The target is an SCO family protein from an unclassified Paracoccus.

Target sequence: MIFRANALLLVLAAILPGPARAHEGHAHPPVPAQAVFPAERLSPPDLPVTDRFGTTKGFVSRYAEAPMLVVSFTYASCGTVCPLSNAVLAEVQDELTAAGARIVSLSIDPARDTPALMSVSAEQFGAGPSWEWVAGSVPDTRLLMTAFGVPVGPPEAHVPTILVGSLSSGEFTRVVGIPDPASLLAIAGAPAR

Starting binder: MTKKERFEKRFRKYFKQQLILNHIIKHGEEYSKESRKKYEKLSDKEYDEFIDKMLKEYLKNFQ

A model of the two together, with the target as the first chain:
């Protein structure tokens, strides 16, 4: 039995902000698809960031010598989609490192992301020595996010964002959503394993 | 064990650990052996379905 009203109802269900399909995961948001953007020139400030061992240094001073920098905007206690993004980084970190990358997870929730909490999360994902986790102060984090073109707002509302580039060139490729392993490797010029 | 199977096994562990951490922080508790133990049995159908959905999406692109 075919009802055109039923087909229209399904379309309305897809449009309405309340349909279970559009927002049904109140505690479980949809998995955001990867979007890759053209390279852009960015100039982040050398603001202080503290790593999971308690060492504080300017962001640019920390990473200026890296031939490639992979910057991931995330937070340690994320219970939604960030763990998949971090698991992708864990899967490809050896290939990225072999291609000369340093990986930095820059906290977007610096008020909660203490060195101890960042260490728990970094260890859970098996972060190697080339994958650092850092947090700045609240105001410095906003400035760093702004410099990288990452929207400032509540951590729970942020979509995972990764930038791949270098501080020396200032050129970065933006990846929004859950990254594809092959896309990250291709952008970094890293061979697939 | 295949590369896909290894990733799937590790991701289920990662996500479970992140759920525990998230719940500890949401309840204003310190991360410790005691607080982890309190939430170690955290499991429900919605989280299992979300894990399966995420793995299905990721494994399509796994290469």
């Amino acid at each position: 039995m075919i009802f055109r009203a039923n087909a229209l109802l399904l379309v309305l269900a897809a449009i309405l902000p309340g349909p279970a399909r559009a927002h049904e995961g109140h505690a479980h948001p949809p998995v955001p698809a990867q979007a890759v953007f053209p390279a852009e020139r960015l100039s982040p400030p050398d603001l202080p960031v503290t790593d999971r061992f308690g060492t504080t240094k300017g962001f640019v001073s920390r990473y200026a010598e890296a031939p490639m920098l992979v910057v991931s905007f995330t937070y340690a206690s994320c219970g939604t989609v960030c763990p998949l993004s971090n698991a992708v980084l864990a899967e490809v970190q050896d290939e990225l490192t072999a291609a000369g990358a340093r990986i930095v997870s820059l906290s977007i929730d610096p008020a909660r992301d203490t060195p101890a909490l960042m260490s728990v999360s970094a260890e859970q994902f098996g972060a190697g020595p080339s994958w650092e986790w850092v947090a700045g102060s609240v105001p410095d984090t906003r400035l760093l996010m702004t410099a990288f073109g990452v929207p400032v707002g509540p951590p729970e509302a942020h979509v995972p964002t990764i930038l791949v580039g270098s501080l020396s060139s200032g050129e970065f490729t933006r990846v929004v959503g859950i990254p594809d392993p092959a896309s990250l490797l291709a952008i970094a010029g890293a061979p697939a394993r | 064990m295949t590369k896909k199977e290894r990733f799937e096994k590790r991701f289920r562990k990662y996500f479970k650990q992140q759920l525990i951490l998230n719940h500890i922080i949401k309840h204003g508790e310190e991360y410790s052996k005691e607080s982890r133990k309190k939430y170690e049995k955290l499991s429900d159908k919605e989280y299992d379905e979300f894990i399966d959905k995420m793995l299905k999406e990721y494994l399509k692109n796994f290469q």

All structures and changes in binding described here were predicted by computation, and none was measured.

Trial 1, F15L, was predicted to be tolerated, scoring about level with the starting binder. F15, in the binder's first helix, had rested against target P83. Leucine kept that contact and also reached L84, suggesting that an aliphatic side chain could cover this hydrophobic spot as well as a ring. The change was not kept.

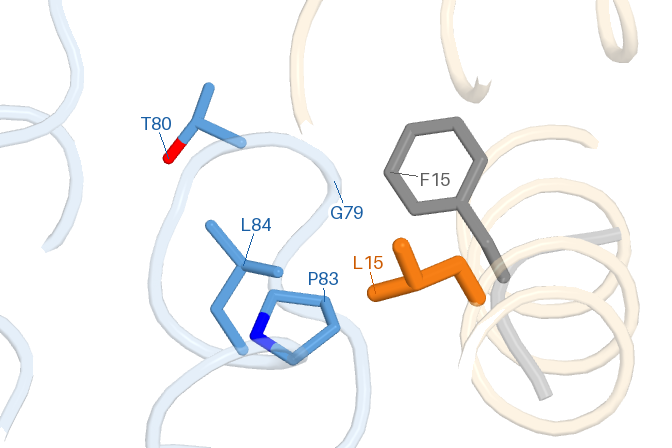
F15L beside target P83 and L84, with the old side chain in gray, the new one in orange and target residues in blue. In every panel, a dashed line is a polar contact in that particular model; the discussion ignores those that don't recur across predictions.

In trial 2, Y14K/L21N scored far below the parent and was discarded. Y14 had lain against target A87, Q124 and F125, and L21 against S77, L117 and V120. The variant could not be placed reliably on the target, so its contacts are unknown. Putting charged and polar groups against these largely nonpolar patches was probably costly, though either change could have been responsible.

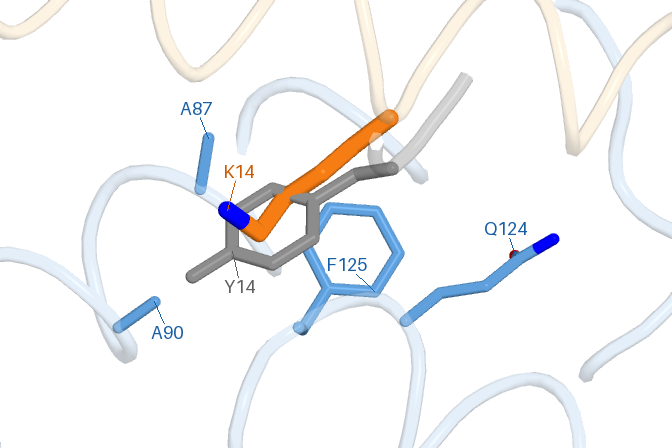
Y14K with target A87, Q124 and F125.

Y14I/Q63K, in trial 3, was predicted to be advantageous and became the parent. Isoleucine kept only the tyrosine's contact with target F125, while the binder's last residue, previously free of steady contacts, now grazed D180 and A182. A compact hydrophobe may be enough beside F125, and lysine may complement the acidic D180, but the two effects were not separated.

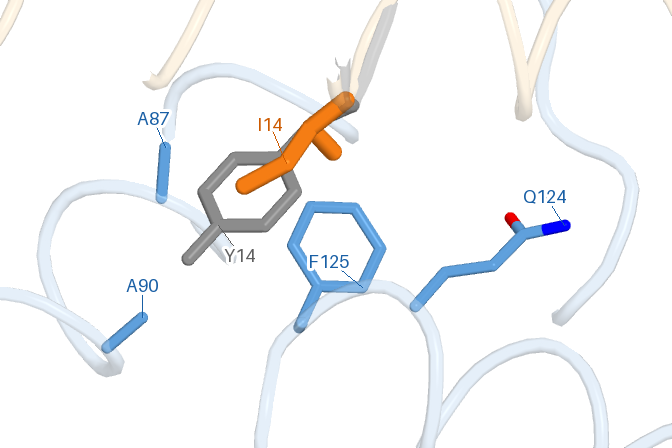
Y14I with target A87, Q124 and F125.

Trial 4 tried K26L/E46L, and predicted binding was essentially unchanged. L26 picked up a contact with target H23, while L46 lost the glutamate's faint touch on target H26. Elsewhere, binder R6 formed a salt bridge with target E91, and binder L21 left V120. These shifts brought no net benefit, and the parent stayed.

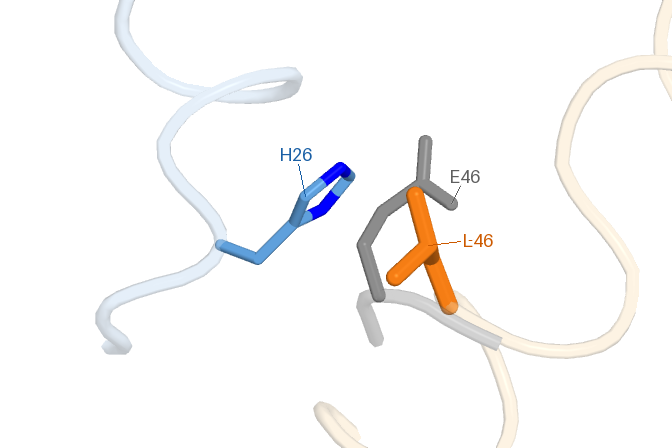
E46L near target H26.

With L19T/I25H in trial 5, predicted binding was weaker, and the pair was dropped. T19 sat closer to target G79 than leucine had, and H25 added R112 to the isoleucine's contacts with S77 and L117. Extra contact did not mean a better fit: the more polar histidine may have suited L117 less well, or threonine may have destabilized the first helix.

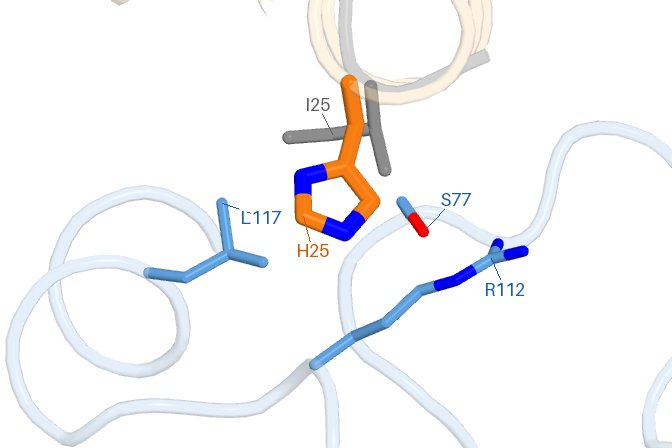
I25H among target S77, R112 and L117.

Trial 6, F50Q/K53E, scored above the parent and replaced it. Both positions lie in the binder's second helix. F50 had leaned on target H28, whereas glutamine hydrogen-bonded to the backbone of G79. E53 brushed target H26 and H28, where lysine had made no lasting contact. The new hydrogen bond could have helped, as could removing a positive charge from a lysine-rich binder.

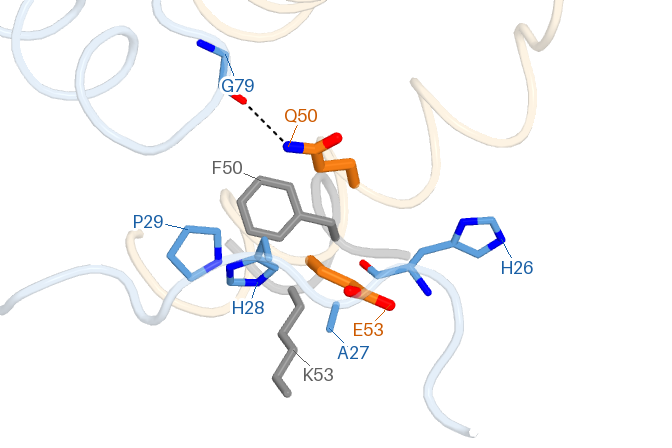
F50Q/K53E with target H26, H28 and G79.

For S32T, the only change in trial 7, predicted binding was stronger, and it was carried forward. Neither serine nor threonine at this binder loop position made steady contact with the target. A backbone hydrogen bond appeared far away, between binder K63 and target A182, but the local contacts do not explain the gain.

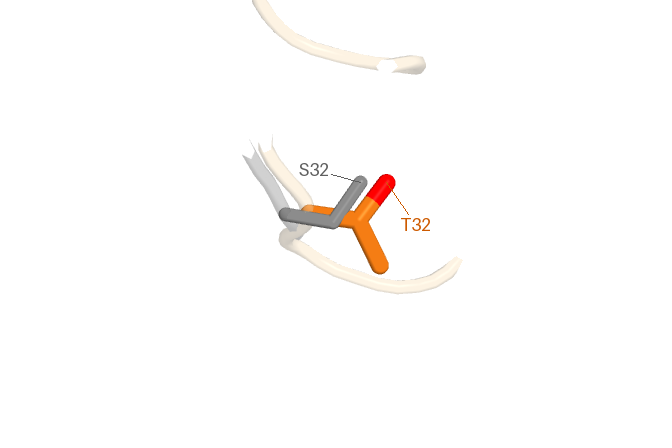
S32T, with no target residue close enough to be drawn.

Trial 8 introduced Y58F/F62W, which was predicted to be advantageous and became the parent. Y58 had sat against target V31, L84 and I178, with a hydrogen bond to the P179 backbone. Phenylalanine gave up that bond, kept the nonpolar contacts and added V88. W62 lay against target P181, as F62 had. A ring without a hydroxyl may suit that hydrophobic patch better, and tryptophan offers the proline a broader face, though neither change was tested alone.

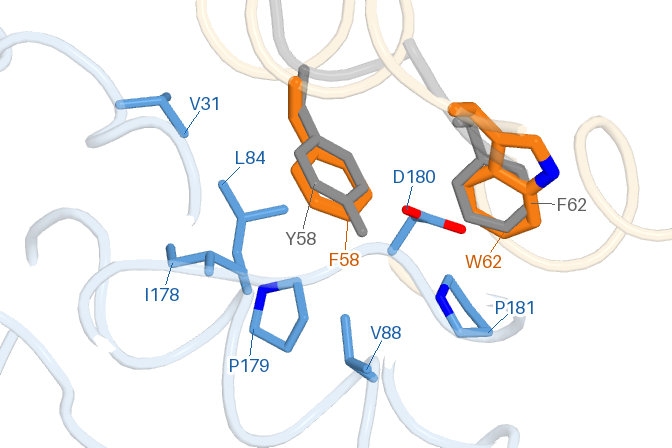
Y58F/F62W with target V31, L84, V88, I178 and P181.

E57S/K63Y scored below the parent in trial 9 and was set aside. Serine still touched target V31 but lacked the glutamate's hydrogen bond to its backbone, presumably being too short. K63 had rested against target D180, whereas tyrosine only skimmed D180, A182 and S183. Losing either the hydrogen bond or the charge pairing could account for the drop.

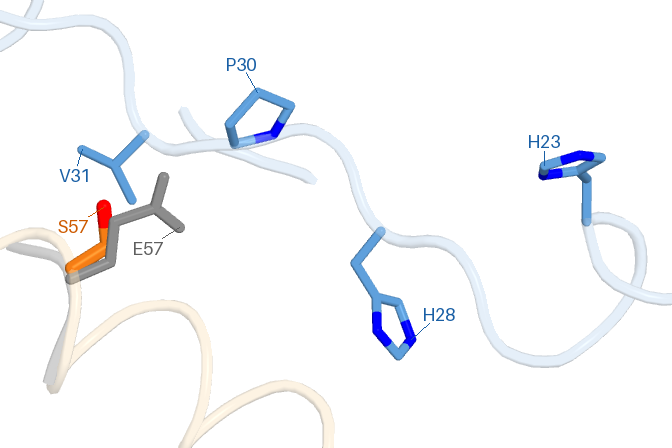
E57S near target H28, P30 and V31.

Trial 10, Q17D/N61G, was predicted to be tolerated, with no gain to justify keeping it. The shorter aspartate retained only a trace of Q17's contact with target Q124, and position 61 stayed at the fringe of target D180. Neither original side chain appeared essential.

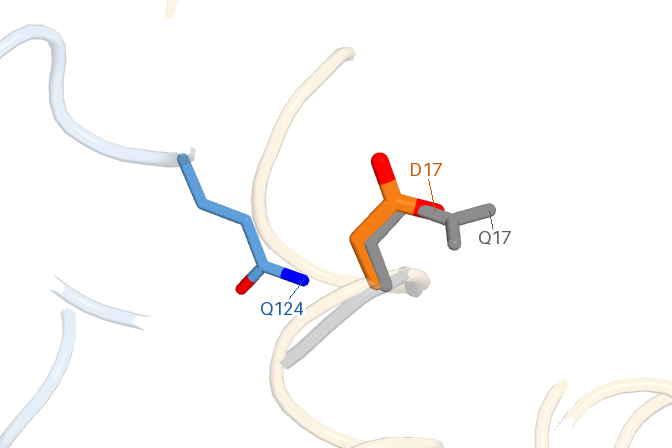
Q17D beside target Q124.

In trial 11, K3R/L55N was predicted to be severely damaging and was rejected. K3 had only just reached target E91, while arginine formed salt bridges with E91 and E95. N55 lost the leucine's slight contact with target L84. The interface contacts hardly explain so large a fall. L55 may support the binder's own fold, which asparagine, polar and a poor helix former, could have disturbed.

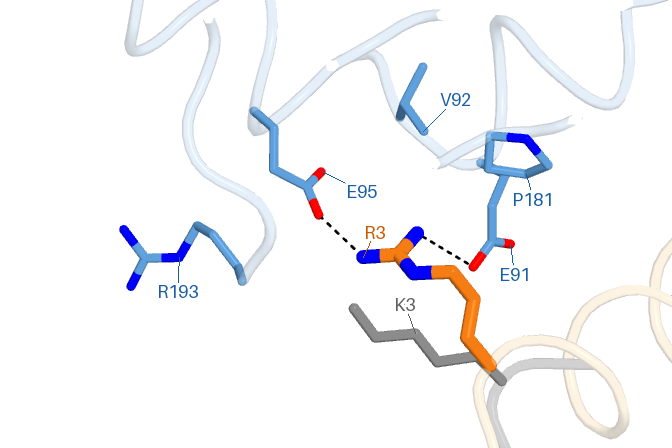
K3R near target E91 and E95.

Predicted binding was weaker with F15W/K63Y in trial 12, so the parent remained. Tryptophan met target P83 just as phenylalanine had, and Y63 again made only glancing contact with D180. Nearby, binder Q18 gained a hydrogen bond to the target's A76 backbone but lost its bond to S121 and its contact with F125. The larger ring may have nudged the helix, although K63Y, shared with trial 9, was also a suspect.

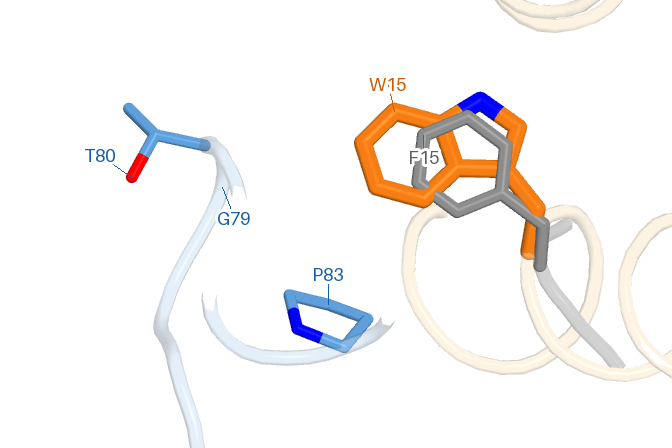
F15W beside target G79, T80 and P83.

Trial 13, Q50M/L55Q, scored below the parent and was not retained. Q50 by then only grazed target G79, and methionine lay along H26, A27 and H28 instead. Q55 lost touch with target L84. As in trial 11, new contacts came with a polar replacement for L55, which may have outweighed them.

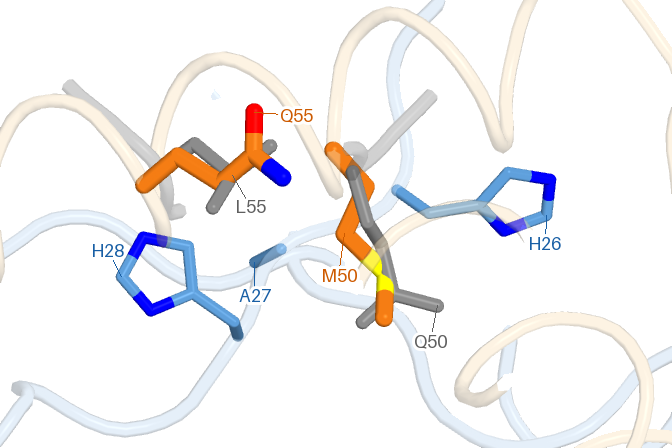
Q50M/L55Q near target H26, A27 and H28, with the old binder laid onto the new pose.

R10S/L55F, in trial 14, was predicted to be damaging and was also left behind. Serine could not maintain R10's salt bridge with target E91, the most visible loss. F55 remained at the edge of target L84, like leucine. If position 55 contributed to the drop, it may need leucine's shape as well as its hydrophobicity.

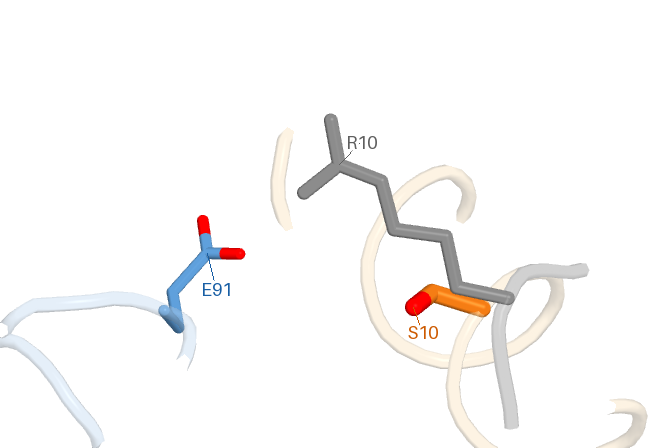
R10S beside target E91.

In trial 15, I25L/M54F scored far below the parent and was discarded. Leucine kept target S77 and L117 but lost the isoleucine's contacts with A76 and R112. M54 had touched target L84, and phenylalanine reached H28, V31, T80 and V81 as well. Meanwhile, binder F15 came away from target P83, and Q18 from S121 and F125. The rigid ring may have pushed the first helix out of place, though I25L could share the blame.

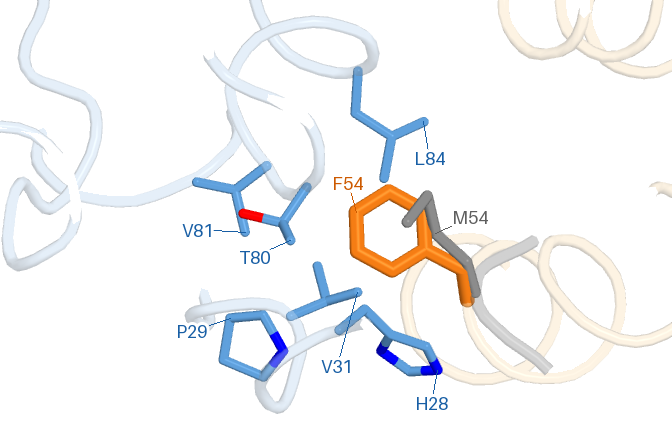
M54F among target H28, V31, T80, V81 and L84.

The best design overall came from trial 8. It carried Y14I/S32T/F50Q/K53E/Y58F/F62W/Q63K, had a confidently modelled interface and was predicted to bind far more strongly than the starting binder.

Final binder: MTKKERFEKRFRKIFKQQLILNHIIKHGEEYTKESRKKYEKLSDKEYDEQIDEMLKEFLKNWK

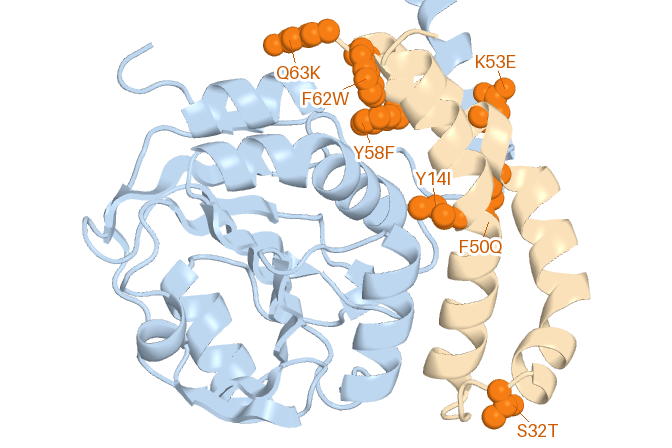
The final complex, with the target in pale blue, the binder in pale orange and side chains that differ from the start as orange spheres.

For this target, the predictions favor hydrophobic coverage of P83, L84, A87 and V88, supplied by binder F7, F11, F15, M54 and F58, with leucine also acceptable at 15. They favor nonpolar side chains at binder 14, 21 and 25, facing target F125, V120 and L117 respectively, and an aromatic at 62 against P181. Among polar contacts, the best design had binder R6 and R10 paired with target E91, Q18 hydrogen-bonded to S121 and Q124, E57 reaching the V31 backbone, and K63 beside D180.

The predictions argue against polar residues at binder 14, 21 and 25, bulkier side chains at 15 and 54, and replacing R10, L55 or K63. These cautions all come from paired changes, so the blame at any single position is uncertain. Added contacts alone were a poor guide, since several variants gained them and still had weaker predicted binding.